# Mutating a minibinder against a PAS domain-containing protein

The target was a PAS domain-containing protein from Alphaproteobacteria.

Target sequence: MAYWDDLRGDREYPPPGEVDPNVIGDDWPNCAMLEIADPLADSRFHHVGAELLHGKQVPDEFRLRDCPQDTLLHYLTDYLSRTLDKGVPMSLGGEGKVVSGDLLYRSILLPLSSDGTQIDYVLGAANGRLVTGDDS

Starting binder: QKRIFFEYPIKDVESLIQALQLFKKEFGDDDDGKFTTIIIILFSLWLRARGGKRSRRRLRRLLEELEEERRRR

Here is the predicted structure of the unmutated complex.
């Protein structure tokens, strides 16, 4: 009965509908959900946690091309194409500039699929801390 | 500019554990396990879709250990 445990081809990726903000809880402000489009820059954000934006305002129709460069959201999504190419969850750690200074960050991108095979959403999460607390 | 310290694909529970160790090595205890919890939750969603009883049991055990560490604070 190994094949019933191994359910080949039913789902390679979780559906975006199984992402439940209540299960994620206090970490939801560190998450982002992106609907993948072609070209990738037209991908649309369905959720962007406030911790990823550092107080910046974003448009109502928020697309990847609109992502502010000096944000944790930018560093989270900068590796999006690699995640899509590899087709597995990807983790990343790094350091980059934000409005407040240099941010030491860590992140994960998780591919999702509405039909079980083609990746059409990505759920991401990131957090970071400033390397220096005083920046003008 | 941007500096990347590591890039690590997470394919199973073993690679998840290694990724968590890399995060701890490079970023220390500043998060007190908050980001570890995020990663375990997200990977549990992914693992549920792909099956694997052994992996889910091991992941549940890891989450329980993390919750125990938080209570000891």
């Amino acid at each position: 009965m190994a094949y019933w445990d191994d359910l080949r081809g039913d789902r390679e990726y979780p559906p975006p509908g199984e992402v439940d903000p209540n299960v994620i809880g206090d970490d939801w402000p560190n998450c982002a959900m992106l609907e993948i489009a072609d070209p990738l820059a037209d991908s649309r954000f369905h959720h962007v946690g406030a911790e990823l934006l550092h107080g910046k305002q974003v448009p109502d129709e928020f697309r990847l091309r609109d992502c502010p460069q000096d944000t944790l959201l930018h560093y989270l999504t900068d590796y999006l194409s690699r995640t899509l190419d590899k087709g597995v969850p990807m983790s990343l750690g790094g350091e980059g500039k934000v409005v407040s200074g240099d941010l030491l960050y860590r992140s994960i991108l998780l591919p999702l699929s509405s039909d079980g095979t083609q990746i059409d959403y990505v759920l991401g999460a990131a957090n970071g801390r400033l390397v220096t607390g005083d920046d003008s | 500019q941007k500096r990347i310290f590591f890039e690590y694909p997470i394919k199973d529970v073993e690679s998840l554990i290694q990724a968590l160790q890399l995060f701890k090595k490079e970023f220390g205890d500043d998060d007190d396990g908050k980001f570890t919890t995020i990663i375990i939750i997200l990977f549990s969603l992914w693992l549920r879709a792909r099956g694997g009883k052994r992996s889910r049991r091991r992941l549940r055990r890891l989450l329980e250990e993390l919750e125990e560490e938080r209570r000891r604070r």

All structures and binding outcomes here came from a prediction model, and none was measured in an assay.

## Trial 1: F5→L/K53→L

F5→L/K53→L left predicted affinity about level with the baseline, the starting design. In the binder's strand, F5 made a backbone hydrogen bond to target G93 and rested against G93, G94, E95 and L104. Leucine kept the bond and the glycine contacts but no longer reached E95 or L104, suggesting that the ring's extra reach mattered little. Position 53, in the binder's third helix, engaged the target with neither side chain. The baseline stood.

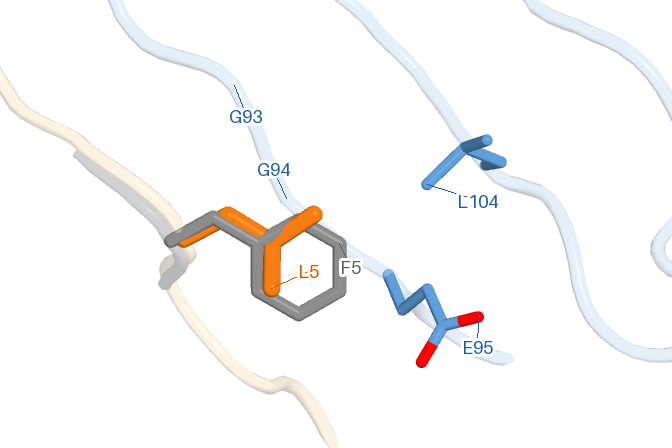
F5→L near target G93, G94, E95 and L104, with the old side chain gray, the new one orange and target residues blue. The close-ups each come from a single predicted structure, whose polar contacts are dashed; the discussion ignores those that don't recur across predictions.

## Trial 2: A19→P/R48→K

The takeaway for A19→P/R48→K was that predicted binding deteriorated. In the binder's first and second helices, respectively, A19 had only grazed target S91 and R48 target E18. The mutant could not be placed reliably, so its contacts offered no explanation. Proline lacks the amide hydrogen a helix needs and was the likelier culprit, though it was not tested alone. Both mutations were dropped.

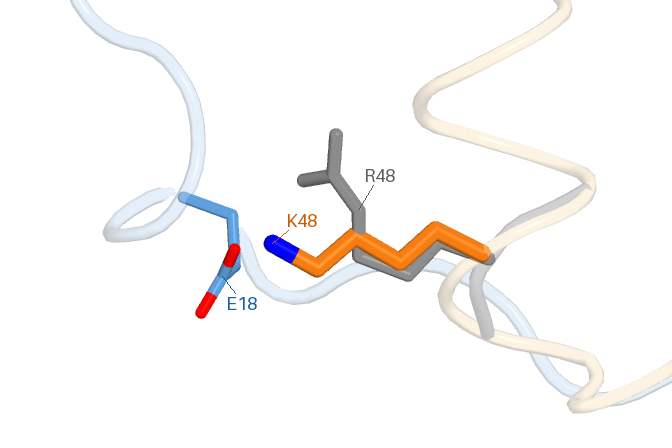
R48→K beside target E18.

## Trial 3: P9→Q/I10→L

P9→Q/I10→L made what was predicted to be a tighter binder. At the end of the binder's strand, P9 had contacted target M90, whereas glutamine also reached K86 and V88. In the adjoining loop, L10 retained isoleucine's backbone hydrogen bond to target P89 and its contact with S91, and added packing against P89, M90 and I108. Binder L42 also gained target I108 and L110.

Leucine branches farther from the backbone than isoleucine, which may have suited this largely nonpolar patch, but the credit belonged to the pair. This became the baseline.

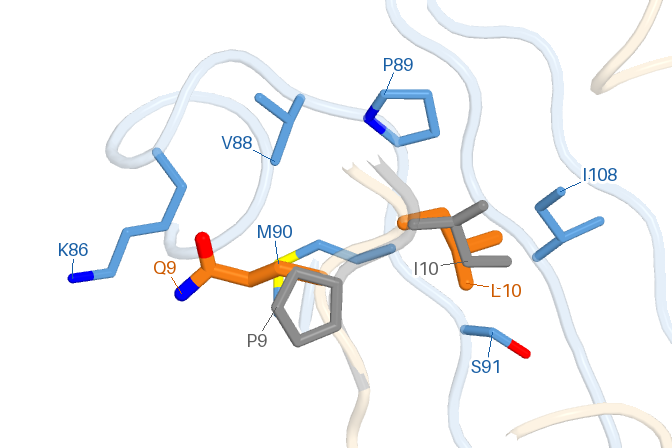
P9→Q and I10→L with target K86, V88, P89, M90, S91 and I108.

## Trial 4: F23→V/R50→N

With F23→V/R50→N, computed affinity declined from the baseline. F23, in the binder's first helix, had lain against target L92 and R106, and the smaller valine held only R106. In the second helix, R50 had touched target E12 while sitting near the like charge of target R8. Asparagine removed that charge and hydrogen-bonded to the E12 backbone. Since that looked helpful, I suspected the lost aromatic packing. Neither mutation was kept.

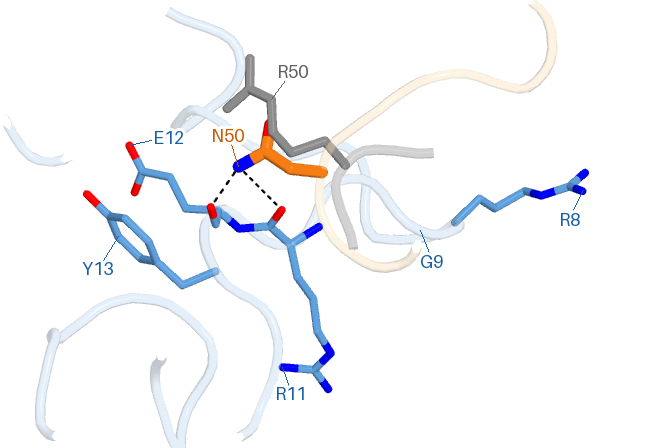
R50→N near target R8, R11, E12 and Y13.

## Trial 5: I38→H/W46→M

For I38→H/W46→M, the upshot was that modelled binding deteriorated sharply. Both sites lay in the binder's second helix. I38 had contacted target D27 and A125, while W46 covered target P14, P89 and L110 and hydrogen-bonded to the E12 backbone. The mutant gave no trustworthy complex. Histidine brought polarity to a packing position, and methionine gave up a broad ring and its hydrogen-bond donor, so either could have been costly. The baseline was retained.

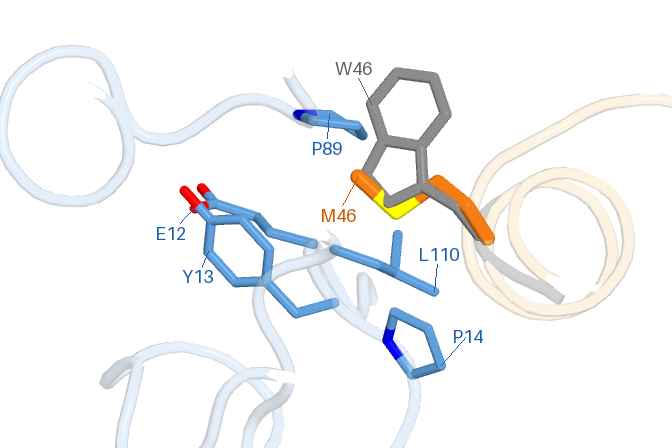
W46→M among target E12, Y13, P14, P89 and L110.

## Trial 6: D30→E/A49→L

D30→E/A49→L produced a looser binder than the baseline in the prediction. Binder loop residue D30 had no lasting contact, and the longer glutamate formed a salt bridge with target R129. In the second helix, A49 had sat against target Y13 and P14, whereas leucine met P14, E18 and V19. Meanwhile, binder L42 lost target L123 and binder L45 lost P14. The added bulk may have displaced the helix, outweighing the new salt bridge. The pair was discarded.

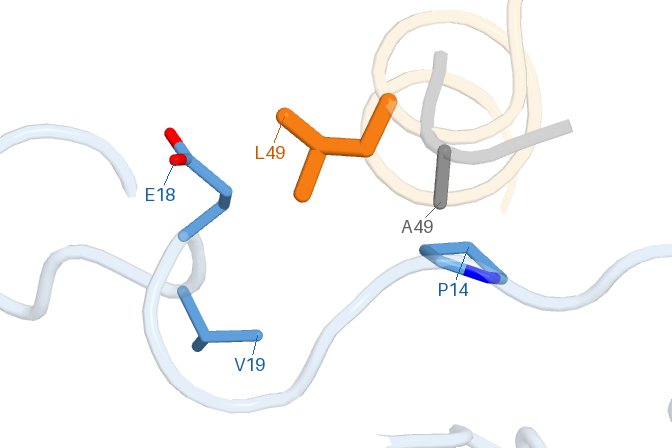
A49→L near target P14, E18 and V19, with the old binder laid onto the new pose.

## Trial 7: R3→A/R48→A

Predicted affinity for R3→A/R48→A showed no real departure from the baseline. R3, in the binder's N-terminal loop, lost its salt bridge to target E95, although alanine preserved the backbone hydrogen bond there. Helical R48 lost its salt bridge to target E18. Both ion pairs seemed dispensable in this design, perhaps because water competes well for such charges. The baseline did not change.

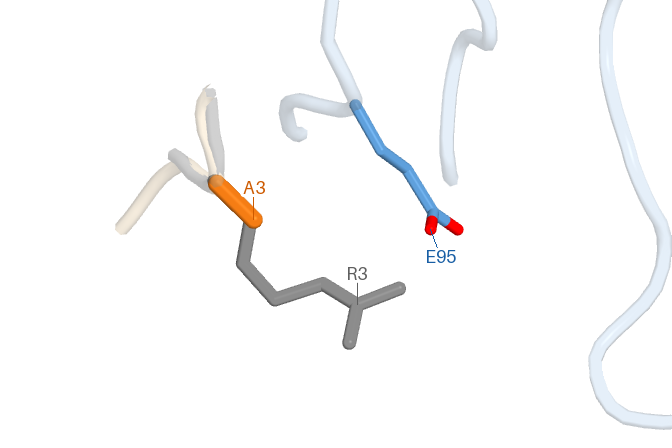
R3→A beside target E95.

## Trial 8: L10→Y/D30→Y

The result for L10→Y/D30→Y was that computed binding worsened. Binder Y10 kept leucine's contacts with target P89, M90, S91 and I108 and added a hydrogen bond to S91. Y30 only brushed target R106, where aspartate had held nothing. Elsewhere, binder Q9 lost target V88 and binder F23 lost R106. The larger ring at position 10 may have disturbed its neighbours, but the contacts did not clearly explain the decline. Neither tyrosine was carried forward.

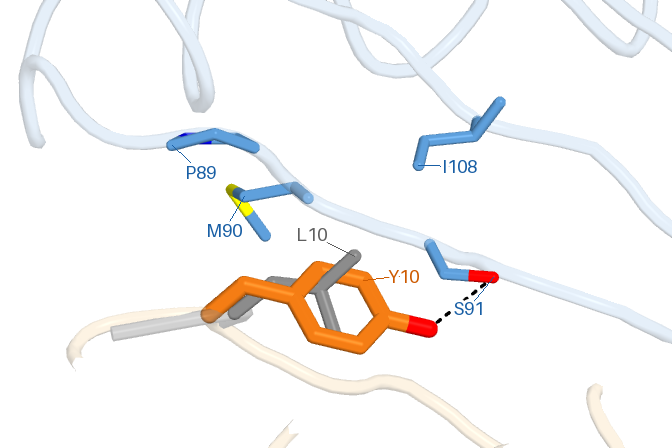
L10→Y against target P89, M90, S91 and I108.

## Trial 9: F5→D/F27→L

F5→D/F27→L gave a binder expected to hold more tightly than the baseline. In the strand, D5 gave up phenylalanine's contacts around target G93 and instead touched L92 and hydrogen-bonded to Y105. In the first helix, L27 traded target L104 and Y105 for G93 and G94, keeping its contact with R106 and its backbone hydrogen bond to R129. Binder F23 gained target S91 and G93.

The binder's N-terminus also rearranged: Q1 reached target K97, and R3 left E95 to take over Y75 and the D78 salt bridge from K2. Glycines leave a strand's surface open, and removing both rings may have let the helix settle onto it. The pair entered the baseline together.

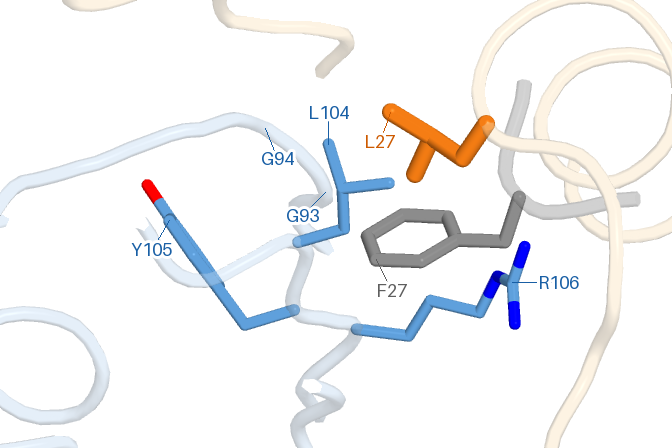
F27→L near target G93, G94, L104, Y105 and R106, with the old binder laid onto the new pose.

## Trial 10: L10→I/W46→L

L10→I/W46→L brought a steep decline in predicted affinity. Binder I10 retained target P89 and I108 but lost M90 and S91. W46 had spanned target Y13, P14, P89 and L110 and hydrogen-bonded to the P111 backbone, whereas leucine touched only L110. The pose shifted, and binder K2 returned to target Y75 and D78. As with methionine, a nonaromatic side chain at 46 may have left the site underfilled, though both mutations shed packing. Both were rejected.

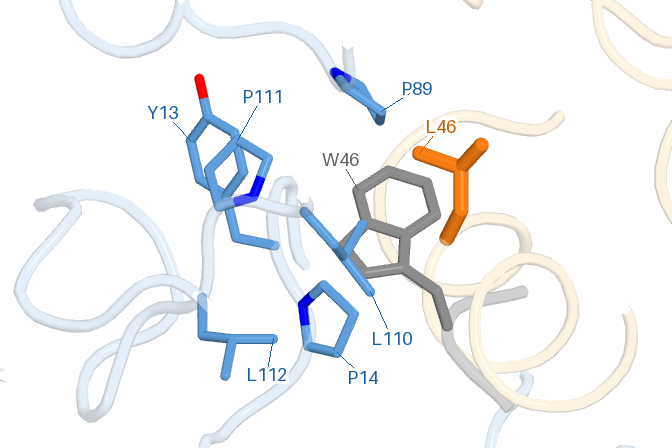
W46→L near target Y13, P14, P89, L110, P111 and L112.

## Trial 11: R3→K/E26→A

The message from R3→K/E26→A was that modelled binding deteriorated badly. Binder R3 had rested on target Y75 and paired with D78. K3 instead made a backbone hydrogen bond to E95, leaving those partners to binder K2, and binder Q1 lost target K97. Position 26, in the first helix, had no stable contact before or after. Arginine's flat guanidinium group may have held the newer N-terminal arrangement better, although an indirect effect of A26 remained possible. The baseline stayed.

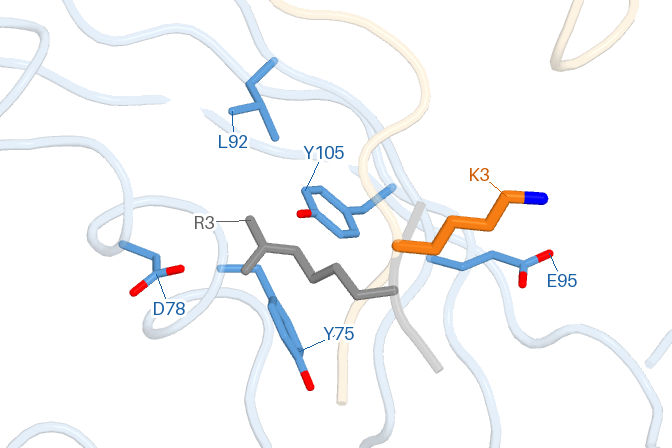
R3→K with target Y75, D78, L92, E95 and Y105.

## Trial 12: D12→S/T37→R

D12→S/T37→R tightened the binder relative to the baseline, according to the prediction. T37, in the binder's second helix, had scarcely reached target D27, while the long, positive arginine formed a salt bridge with it. Along that helix, L42 gained target I108 and L45 gained L110, although binder D5 lost its hydrogen bond to target Y105. Binder loop position 12 made no persistent contact as either residue. The salt bridge was the most visible explanation, but serine could have helped indirectly. Both joined the baseline.

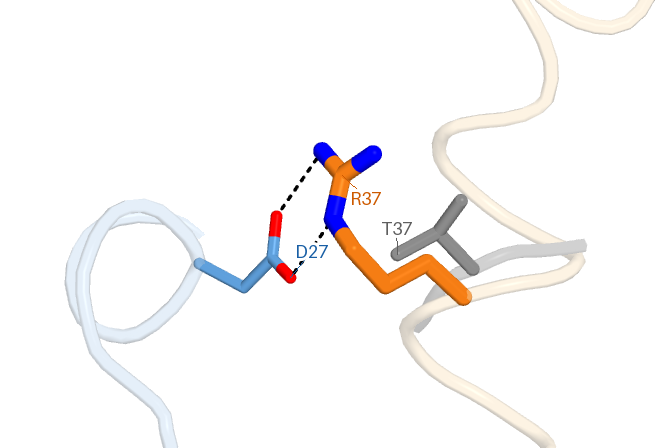
T37→R beside target D27.

## Trial 13: R3→K/F23→V

Computed affinity for R3→K/F23→V fell far below the baseline. Binder K3 again moved to the target E95 backbone, ceding Y75 and D78 to K2. F23 had covered target S91, L92, G93 and R106, and valine kept only R106. Binder L10 also lost target M90, and binder L27 lost G93. This echoed trial 4 and suggested that the strand face needed a large side chain at 23, though lysine may have shared the blame. Neither was retained.

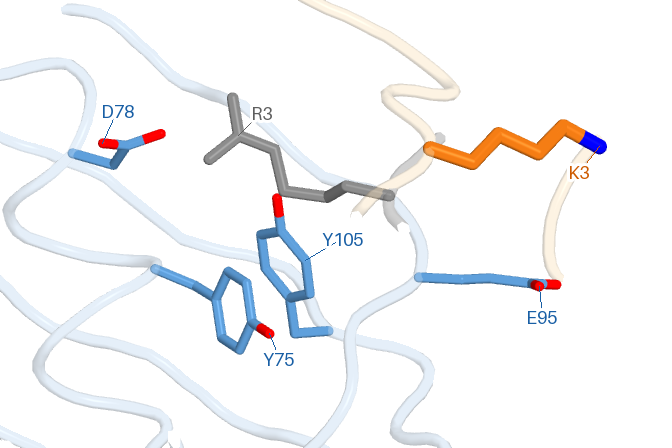
R3→K near target Y75, D78, E95 and Y105.

## Trial 14: R3→K/I38→L

The takeaway for R3→K/I38→L was weaker predicted binding. Binder K3 lost arginine's hold on target Y75 and D78 and only skimmed E95. L38 kept target D27 but exchanged N30 for A125, while binder L42 and L45 both lost target L110. Altered branching may have unsettled the second helix, but its effect could not be separated from that of lysine. The baseline stood.

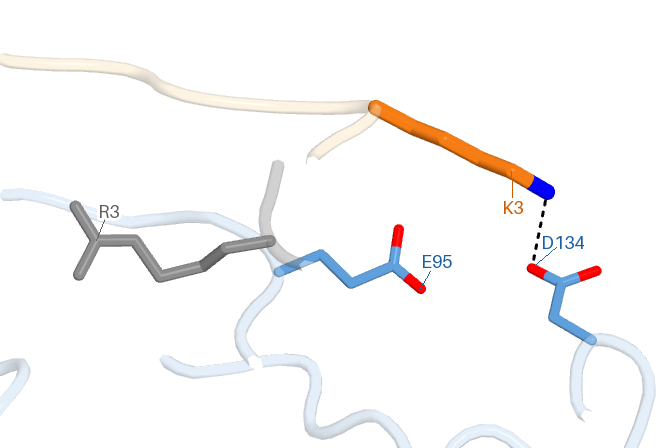
R3→K with target E95 and D134, with the old binder laid onto the new pose.

## Trial 15: K2→S/R3→K

K2→S/R3→K left the binder neither tighter nor looser in the prediction. Binder position 2 only grazed target E95 as either residue. K3 relinquished target Y75 and D78 but found a salt bridge with D102. Arginine was therefore not indispensable. Removing K2 may have discouraged the older N-terminal arrangement, or the accompanying mutations may have caused much of the earlier losses. The pair was not adopted.

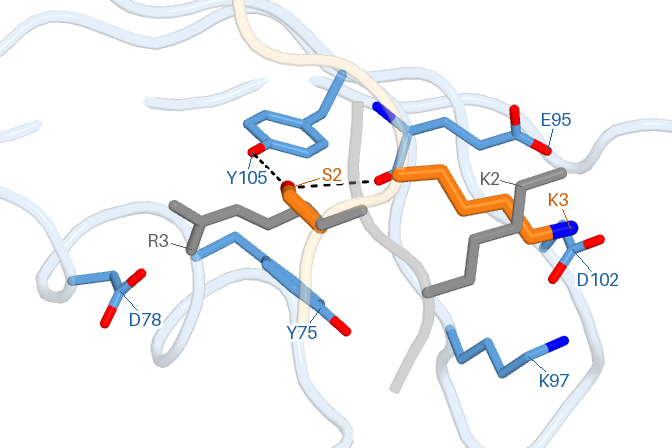
K2→S and R3→K near target Y75, D78, E95, K97, D102 and Y105.

## Trial 16: Q9→P/W46→Y

Q9→P/W46→Y kept predicted affinity near the baseline. Binder Q9 had contacted target K86, V88 and M90, whereas proline lay only lightly against V88, P89 and M90. Binder Y46 kept tryptophan's contacts with target P89 and L110 and exchanged P14 for Y13. Another aromatic ring apparently sufficed here, and the tolerance of proline hinted that L10 had mattered more in trial 3. The baseline was unchanged.

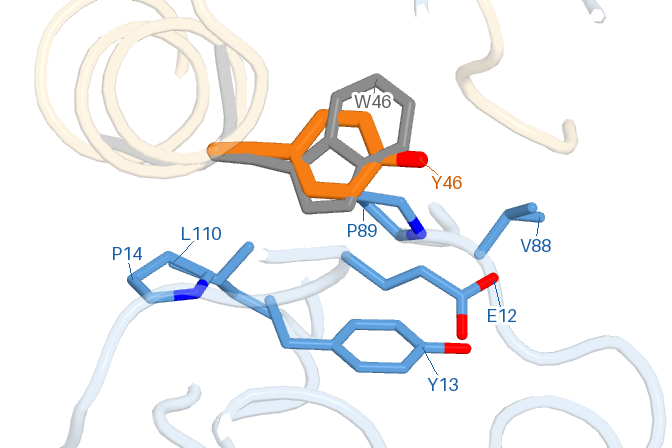
W46→Y among target E12, Y13, P14, V88, P89 and L110.

## The best design and what the target favored

The best design came from trial 12 and carried F5→D/P9→Q/I10→L/D12→S/F27→L/T37→R. It was predicted to bind far better than the start, with a confidently modelled interface.

Final binder: QKRIDFEYQLKSVESLIQALQLFKKELGDDDDGKFTRIIIILFSLWLRARGGKRSRRRLRRLLEELEEERRRR

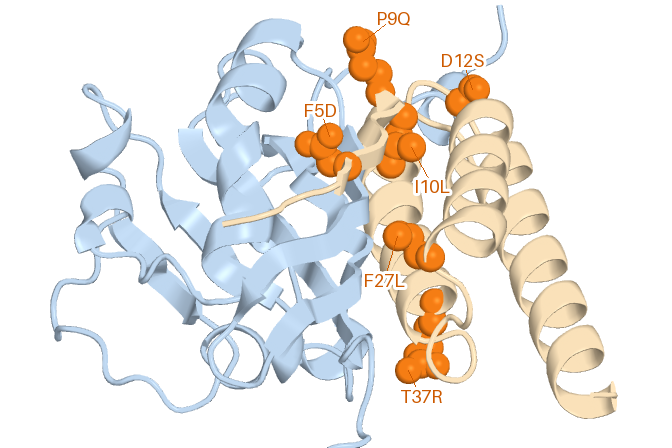
The whole final complex, with the target pale blue, the binder pale orange and side chains that differ from the start as orange spheres.

Every trial paired mutations, so single-position preferences remained inferences. The predictions favored a binder strand paired with the target's, with binder I4, F6, Y8 and L10 making backbone hydrogen bonds to target E95, G93, S91 and P89. They favored leucine at binder position 10, a large ring at 23, and the smaller D5/L27 combination beside the target's glycines.

On the binder's second helix, they favored nonpolar F35, I39 and L42 around target I108, isoleucine at 38, an aromatic ring at 46 against target P89 and L110, and a small residue at 49. Charges were matched by binder R3 at target D78, binder E7 at target R82, and binder K34 and R37 at target D27, although lysine at 3 was tolerated alongside S2.

The predictions argued against proline in the first helix, valine at 23, histidine at 38, methionine or leucine at 46, and extra bulk at 10 or 49. An added salt bridge or hydrogen bond did not secure better predicted binding when nearby packing was lost.